The target is a DUF6438 domain-containing protein from Phaeodactylibacter sp.

Target sequence: MQGARAFTINRLLFLGMVIIQLACNRQAAPDDKPQFPVQPADSLSNTSSDSLLPATEPRLMASLKRTPCYGRCPVYEVQFFSNGEVVFKGERNIKRLGIFLAQAPDSTLQRLREEARLANFFALSDVYPENGDIIEDLPETITFFADGKRQKTITNYYNAPLALLRFEQFLDNVASGLNWQPKVE

Starting nanobody (numbered sequentially, as is the target): QVQLQESGGGLVQAGGSLRLSCAASGTNLSDNNSGWYRQAPGKERELVAGITMFGKENYADSVKGRFTISRDNAKNTVYLQMNSLKPEDTAVYYCAVRELFSSTSPEEKRYWGQGTQVTVSS

Predicted structure:
């Protein structure tokens, strides 16, 4: 009788991971076409009166990477830069195969920062599960965020808190709504 | 193994020009972000000019209108054309590449050249 509960829990965990990954692919509704030319969110030219301020460097602001699973999980990485440039690399089981480029509006970048704050991202663990076994061949979801002062990478195998899963889903939803152009060259 | 080879530094009088070159191997500059940084004695290293994979250019305010970054994808080389040089441009100039899709940590994807000295005399 105890075996039925253990099987149910294991199925729910795997189904949850697979469903989350697949659900991201189904919400590809474009919100806005491009494209105001966006200065980086941390545009330096107006943060001080000093004429020798550092150049505006596009900084990696966030990224989401999903690694292979047993089965047909999407395998990809998306990187969001502080100047609104977004790069996507699709490797397997995803419609966008290869490298793609897009521009995110400044309002999207502002919302990204707010979503990271709401997730309390920097207070989360570096890896999930915190105390469980890492089963060989489990897919990883690797999430990065930087706010200009702090940065953190989280590796999620399973048992991540809802706050992290919401942030992962937010990044997927943004990526699904962008106007992607394949990289030529 | 990513390697960056800088050239074109030297001594020049104020108002003069130099062109720096950075040839890359082990990575394609067209797939990455790259740029030029400089470090004067007693100062921290600062970005001078950058060019993204999208081809967008960024400049420090102190060099806007005087310096131009460009990339030749066929030669896998990034250039810095420096015009109207001033004594305050004196520094060691470094080429840097930020690799976008590494299998390692995203925060540690940057590679540096060894630097080339630029000296601008009054």
């Amino acid at each position: 009788m105890q075996g039925a509960r253990a099987f149910t829990i294991n199925r729910l965990l795997f189904l949850g991971m697979v469903i989350i990954q697949l659900a991201c692919n189904r919400q590809a509704a474009p919100d806005d076409k491009p494209q105001f030319p966006v200065q980086p969110a941390d545009s330096l030219s107006n943060t001080s009166s000093d004429s020798l301020l550092p150049a505006t460097e596009p900084r990696l602001m966030a990224s989401l990477k999903r690694t292979p699973c047993y089965g047909r999980c999407p395998v990809y990485e998306v990187q969001f830069f502080s100047n609104g440039e977004v790069v996507f690399k699709g490797e397997r089981n995803i419609k966008r195969l290869g490298i793609f480029l897009a521009q995110a509006p400044d309002s999207t970048l502002q919302r990204l920062r707010e979503e990271a704050r709401l997730a309390n991202f920097f207070a989360l663990s570096d890896v999930y599960p915190e105390n469980g076994d890492i089963i060989e061949d489990l897919p990883e979801t690797i999430t990065f965020f930087a706010d200009g002062k702090r940065q953190k990478t989280i590796t999620n195998y399973y048992n991540a808190p809802l706050a992290l899963l919401r942030f992962e889903q937010f990044l997927d939803n943004v990526a699904s709504g962008l106007n992607w152009q394949p990289k030529v060259e | 193994q990513v390697q960056l080879q800088e050239s074109g530094g030297g001594l020049v009088q104020a108002g003069g020009s130099l062109r720096l070159s950075c040839a890359a191997s082990g990575t394609n500059l067209s797939d990455n972000n790259s740029g030029w940084y400089r470090q004067a004695p007693g100062k921290e290293r600062e970005l001078v000019a950058g060019i993204t994979m999208f081809g967008k250019e960024n400049y420090a305010d102190s060099v806007k209108g005087r310096f131009t970054i460009s990339r030749d994808n066929a030669k896998n080389t990034v250039y810095l054309q420096m015009n109207s040089l001033k004594p305050e441009d004196t520094a060691v100039y470094y080429c840097a590449v930020r690799e976008l899709f590494s299998s390692t940590s995203p925060e540690e994807k940057r590679y540096w050249g060894q630097g080339t000295q630029v000296t601008v005399s009054s």

All structures and changes in binding described here are computed predictions, unconfirmed by measurement.

## Mutant 1: position 104

Serine in place of Thr104, in the binder's CDR3, is predicted to be neutral for binding. Neither side chain makes steady contact with the target, which probably explains why the methyl group is dispensable. The starting design remains the reference, meaning the best design so far.

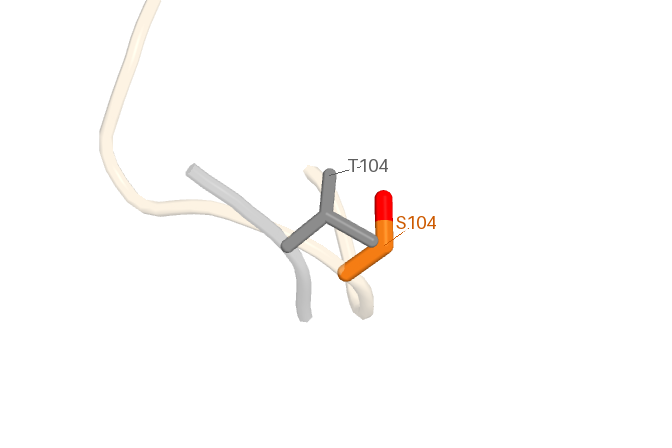
Serine in place of Thr104, with the old side chain gray and the new one orange; target residues, blue in these close-ups, are too distant to appear here. Throughout, dashed lines are the polar contacts of just the one model drawn; the description keeps to bonds found in a majority of the models.

## Mutant 2: positions 58, 107 and 109

With tyrosine in place of Asn58 (CDR2), serine in place of Glu107 and tyrosine in place of Lys109 (both CDR3), computed affinity improves over the reference. Asn58 only grazes the target, whereas Tyr58 lies against the target's Thr56, Glu57 and Pro58, a loop offering surface for a flat ring.

The pose shifts. Position 107 gives up the target's Phe144, Gln151 and Thr153, and position 109 loses its salt bridge to the target's Glu77. The ring may outweigh these losses, although its effect is not isolated here. All three substitutions are carried forward.

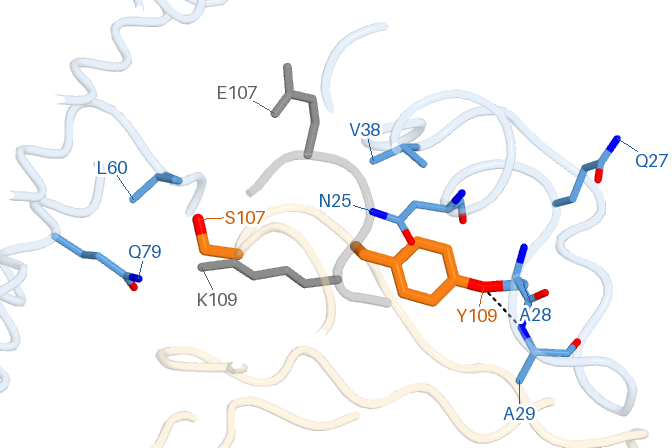
Tyrosine in place of Lys109 and serine in place of Glu107, with target residues including Val38, Leu60 and Gln79.

## Mutant 3: positions 58, 101 and 106

Benchmarked against the reference, a mutant with asparagine in place of Tyr58, aspartate in place of Phe101 and valine in place of Pro106 ranks far lower for predicted binding. It cannot be placed reliably on the target. Pro106 has no steady contact to lose, but Phe101, in CDR3, covers the target's Glu77, Gln79, Val87, Phe88, Lys89 and Ile99. Removing both rings and bringing a negative charge near Glu77 are plausible causes.

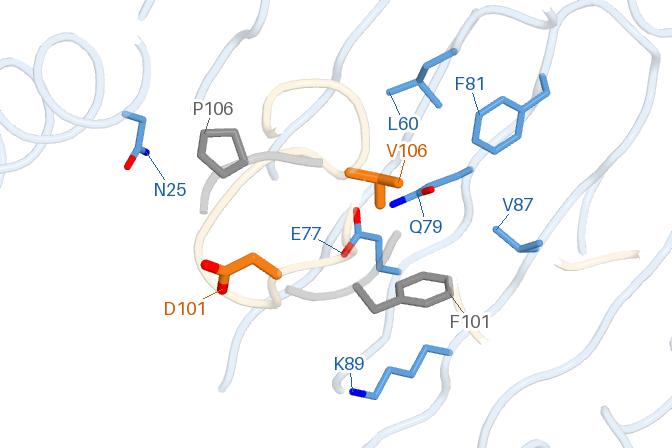
Aspartate in place of Phe101 and valine in place of Pro106, laid onto the earlier pose near target Glu77, Gln79, Val87 and Lys89.

## Mutant 4: position 52

Modelled binding is severely impaired with isoleucine in place of Thr52, in CDR2. The threonine rests against the target's Glu85 and hydrogen-bonds to it, while the mutant finds no dependable pose. Isoleucine keeps the branched shape but is larger and has no hydroxyl, suggesting that this site needs a compact polar partner for the carboxylate.

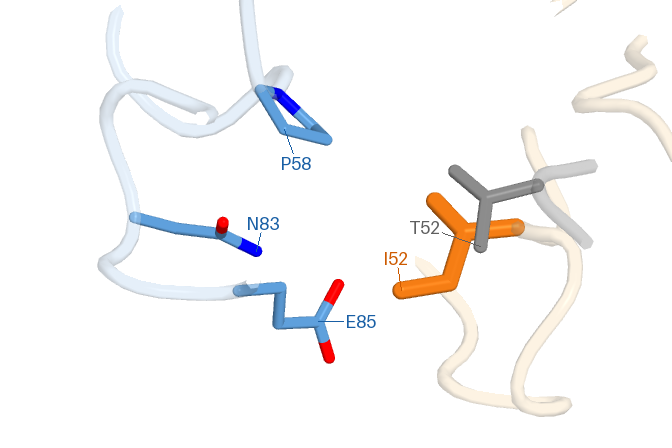
Isoleucine in place of Thr52, with target Pro58, Asn83 and Glu85.

## Mutant 5: positions 56, 98 and 101

The predicted effect of alanine in place of Lys56 (CDR2), glutamine in place of Arg98 (CDR3) and leucine in place of Phe101 is a reduction in binding. Positions 56 and 98 make only glancing contacts before and after. Leu101 retains most of the ring's partners but not the target's Phe88. In the shifted pose, it takes over the backbone hydrogen bond to the target's Gln79 from the binder's Leu100, which also leaves the target's Val87. A poorer fit of this CDR3 pair may be responsible.

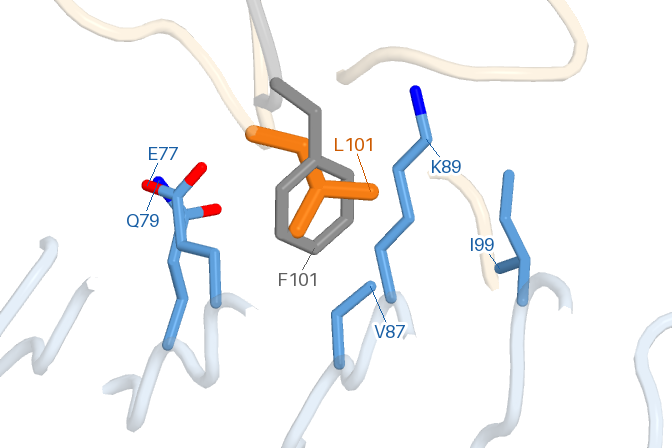
Leucine in place of Phe101, with target Glu77, Gln79, Val87, Lys89 and Ile99.

## Mutant 6: positions 52 and 54

If tyrosine is introduced in place of both Thr52 and Phe54, binding is expected to weaken sharply. No reliable pose emerges. In the reference, these CDR2 residues both meet the target's Glu85, and Phe54 also covers its Val87, Leu101 and Ala102. A bulky ring at 52 could account for the loss, so tyrosine at 54 cannot be judged separately.

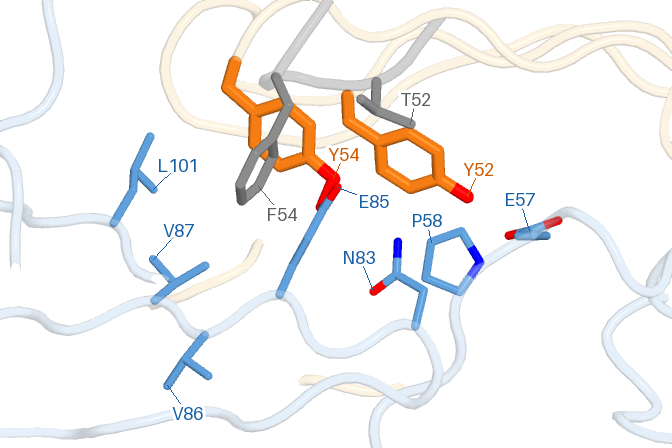
Tyrosines in place of Thr52 and Phe54, with target residues including Glu85, Val87 and Leu101.

## Mutant 7: positions 56 and 107

Arginine in place of Lys56, together with asparagine in place of Ser107, is predicted to benefit binding. Both old side chains merely brush the target. In a shifted pose, Arg56 forms a salt bridge with the target's Glu85 and hydrogen-bonds to its Gln103 and Asn83 backbone. Asn107 sits against the target's Leu53, Arg59 and Leu60, bonding to the Leu60 backbone and Gln151. Both new side chains offer more hydrogen-bonding groups, and either could underlie the gain. This mutant becomes the reference.

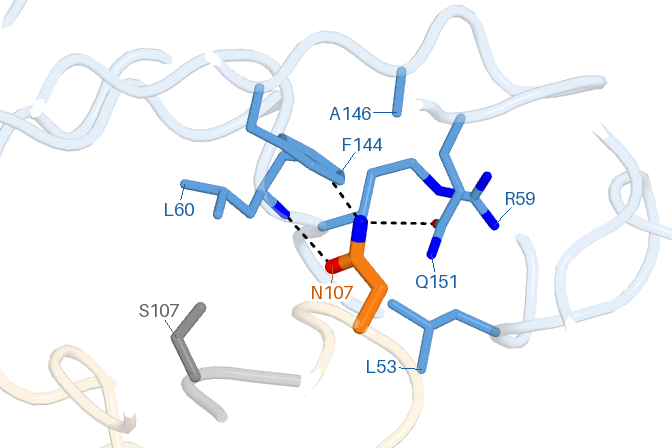
Asparagine in place of Ser107, with target residues including Leu53, Arg59, Leu60 and Gln151.

## Mutant 8: positions 30 and 110

With threonine in place of Ser30 (CDR1) and phenylalanine in place of Arg110 (CDR3), computed affinity declines. Ser30 hydrogen-bonds to the target's Glu185 and, through its backbone, to Lys183, while Thr30 keeps neither bond. Phe110 reaches the target's Val38, where the arginine has no steady partner. That gain apparently fails to offset the polar losses, which extend to the binder's Arg56 and Asn107 as the pose shifts.

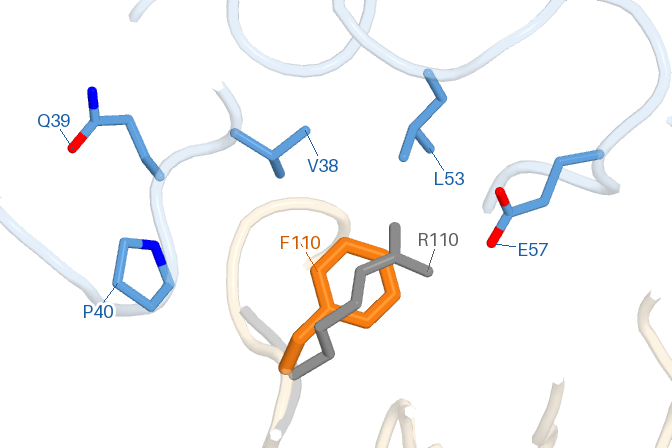
Phenylalanine in place of Arg110, with target residues including Val38, Gln39 and Pro40.

## Mutant 9: position 54

Against the reference, arginine in place of Phe54 ranks lower for predicted binding. The ring covers the target's Glu85, Val86, Val87 and Leu101. Arginine keeps Glu85 and Leu101 and adds a hydrogen bond to the Ala102 backbone, but leaves both valines. This largely nonpolar strand surface seems to prefer a ring to a flexible, charged chain.

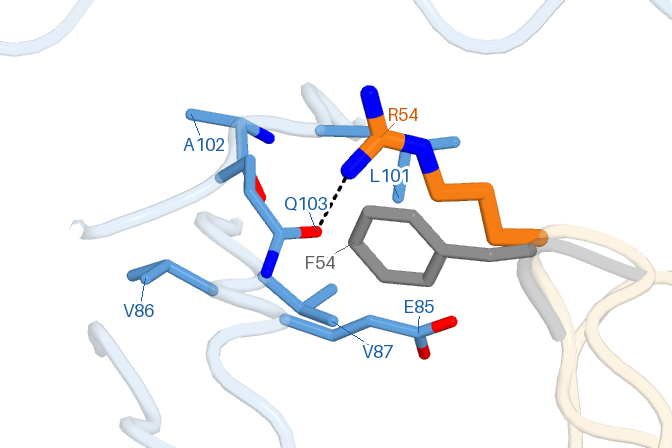
Arginine in place of Phe54, with target residues including Glu85, Val86, Val87, Leu101 and Ala102.

## Mutant 10: position 53

Modelled binding is improved with isoleucine in place of Met53, in CDR2. Methionine contacts the target's Val87 and Lys183, and isoleucine adds its Leu101. The stiffer, branched side chain probably fits this hydrophobic patch more closely. As the pose adjusts, the binder's Phe54 trades target Val87 for Ala102, and its Arg56 loses the salt bridge and the bond to target Gln103. Ile53 is carried forward.

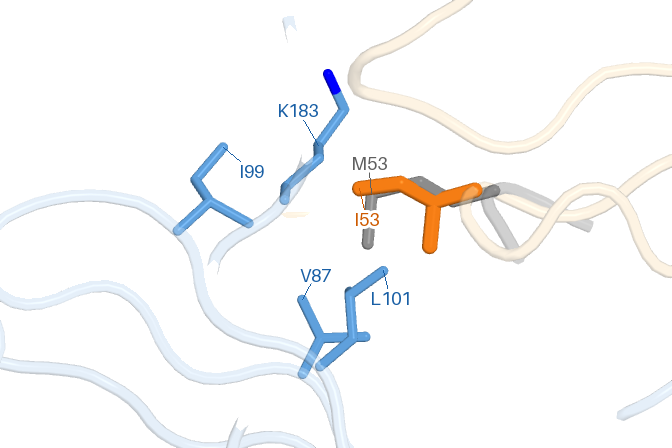
Isoleucine in place of Met53, with target Val87, Ile99, Leu101 and Lys183.

## Mutant 11: position 52

The computed effect of arginine in place of Thr52 is a large reduction in binding. The contacts do not explain it: Arg52 forms a salt bridge with the target's Glu85 and reaches its Pro58 and Phe81, while the binder's Arg56 regains its own bridge. The pose does shift, and threonine's small size may matter here as well as its polarity.

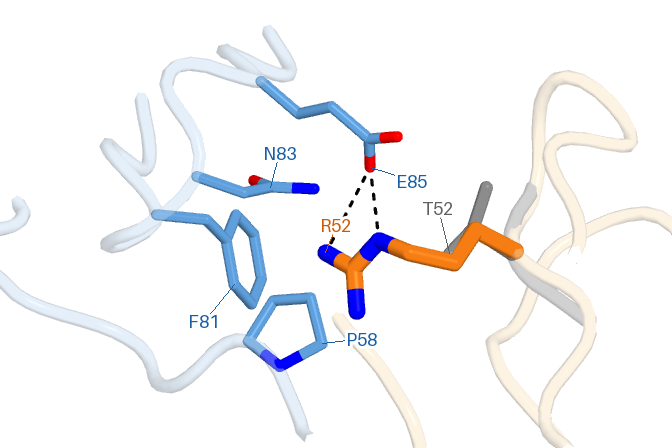
Arginine in place of Thr52, with target Pro58, Phe81, Asn83 and Glu85.

## Mutant 12: positions 98 and 101

With lysine in place of Arg98 and glutamine in place of Phe101, binding is expected to weaken greatly. In the reference, Arg98 forms a salt bridge with the target's Glu57 and hydrogen-bonds to its Pro58 backbone. Lysine keeps the charge but only skims that loop. Gln101 holds none of the ring's contacts, and the binder's Leu100 loses its bond to target Gln79. Two CDR3 anchors thus go together, and their shares cannot be separated.

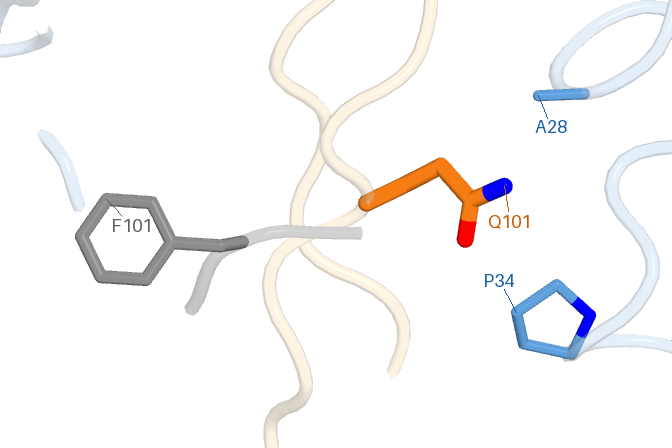
Glutamine in place of Phe101, with target Ala28 and Pro34.

## Mutant 13: position 101

Threonine in place of Phe101 is predicted to be detrimental to binding. The ring spans the target's Glu77, Gln79, Val87 and Lys89, whereas threonine only grazes Lys89. The binder's Ile53 and Leu100 also slip off target Val87. Despite polar bonds gained elsewhere, a short side chain appears unable to replace this broad packing.

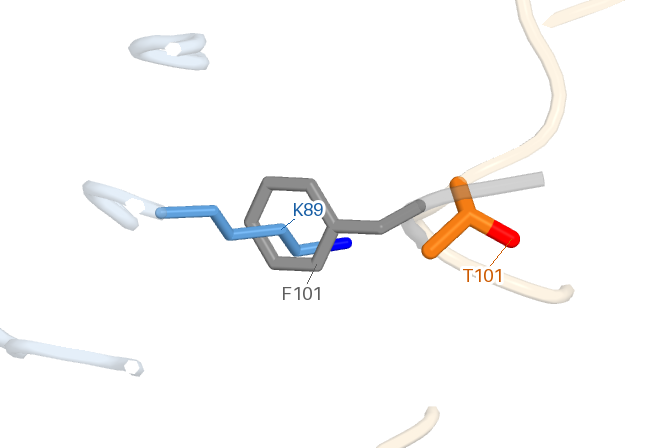
Threonine in place of Phe101, with target Lys89.

## Mutant 14: position 56

With serine in place of Arg56, computed affinity is on par with the reference. Arginine here simply leans on the target's Glu85, and serine hydrogen-bonds to it instead. Length and positive charge therefore seem inessential at this position in this background. The reference keeps Arg56.

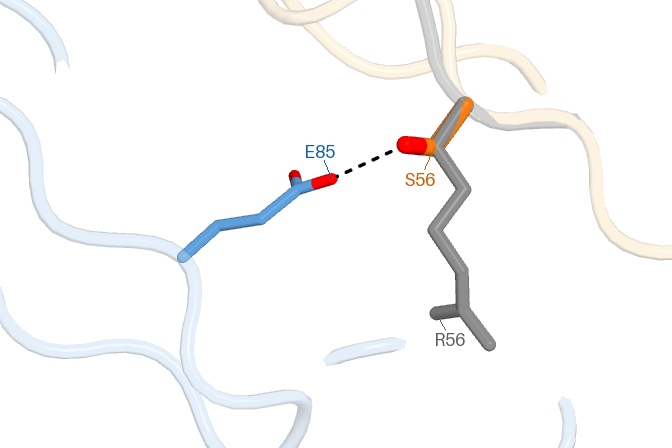
Serine in place of Arg56, with target Glu85.

## Mutant 15: positions 52, 58 and 98

A mutant with asparagine in place of Thr52, serine in place of Tyr58 and phenylalanine in place of Arg98 ranks far below the reference for predicted binding. It adopts a different pose. Asn52 still hydrogen-bonds to the target's Glu85, but Ser58 scarcely reaches its Glu57 and Phe98 has no steady partner. Losing both holds on the target's Thr56–Pro58 loop is a likely cause, though asparagine may contribute.

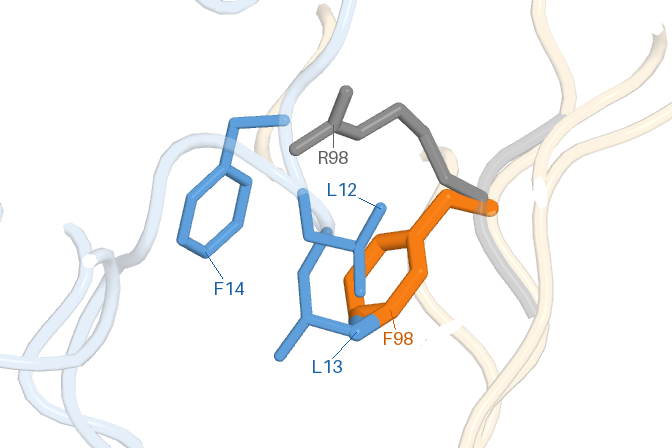
Phenylalanine in place of Arg98, with target Leu12, Leu13 and Phe14.

## Mutant 16: positions 101 and 109

Modelled binding is strongly impaired with tyrosine in place of Phe101 and histidine in place of Tyr109. Tyr101 stays on the target's Val87 and Lys89 but leaves Glu77 and Gln79, perhaps displaced by its hydroxyl. The shorter His109 lacks the hydrogen bond that Tyr109 now makes to the target's Glu57. Either loss could matter.

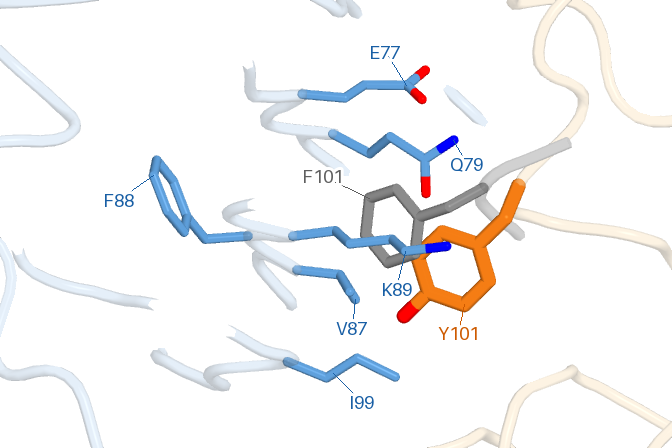
Tyrosine in place of Phe101, with target residues including Glu77, Gln79, Val87 and Lys89.

## Mutant 17: position 58

The predicted effect of arginine in place of Tyr58 is a large reduction in binding. Packing along the target's Thr56, Glu57 and Pro58 gives way to a hydrogen bond with the Thr56 backbone, and no salt bridge forms with Glu57. The binder's Leu100 also leaves target Val87. This supports the inference that the loop favors a ring at 58.

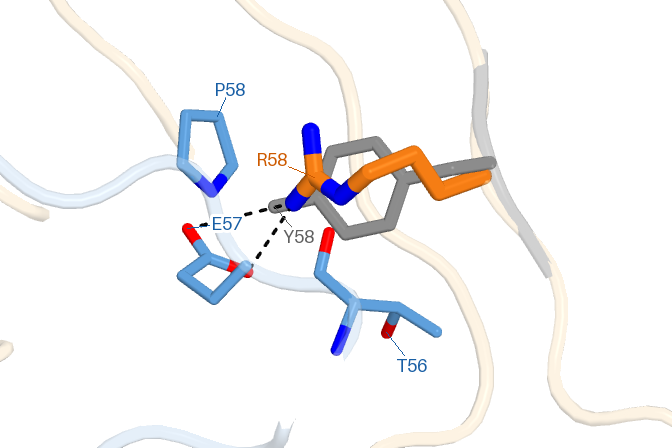
Arginine in place of Tyr58, with target Thr56, Glu57 and Pro58.

## Final design and target preferences

The best design is mutant 10, which has a confidently modelled interface and ranks far above the start for predicted binding. It carries isoleucine in place of Met53, arginine in place of Lys56, tyrosine in place of Asn58, asparagine in place of Glu107 and tyrosine in place of Lys109.

Final sequence: QVQLQESGGGLVQAGGSLRLSCAASGTNLSDNNSGWYRQAPGKERELVAGITIFGREYYADSVKGRFTISRDNAKNTVYLQMNSLKPEDTAVYYCAVRELFSSTSPNEYRYWGQGTQVTVSS

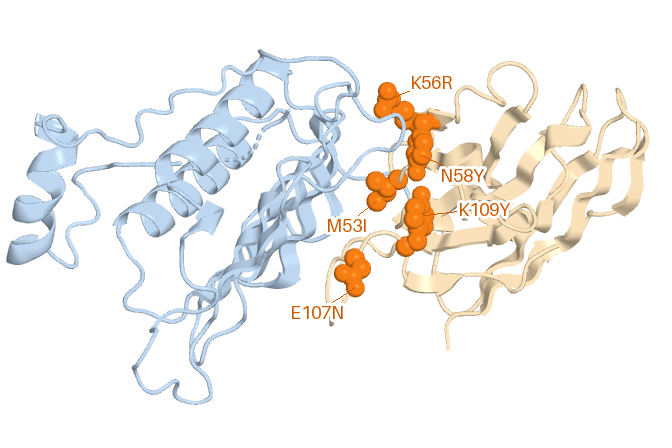
The final complex, with the target pale blue, the binder pale orange and side chains differing from the start as orange spheres.

The predictions favor hydrophobic cover for the target's strands around Val87 and Leu101, supplied by a branched side chain at binder position 53, phenylalanine at 54 and 101, and the untested Leu100. Beside this patch, the target's Glu85 is best met by the small hydroxyl-bearing Thr52. The target's Thr56–Pro58 loop favors tyrosine at binder position 58, with the binder's Arg98, Tyr109 and framework Tyr37 bonding to Glu57, although those three are never varied alone. Position 104 tolerates serine, as does 56, and Asn107 makes no firm contact in the final model.

The predictions disfavor larger side chains at binder position 52, arginine at 54 or 58, and small or polar replacements at 101. Against this target, extra salt bridges and hydrogen bonds do not appear to compensate for lost aromatic packing.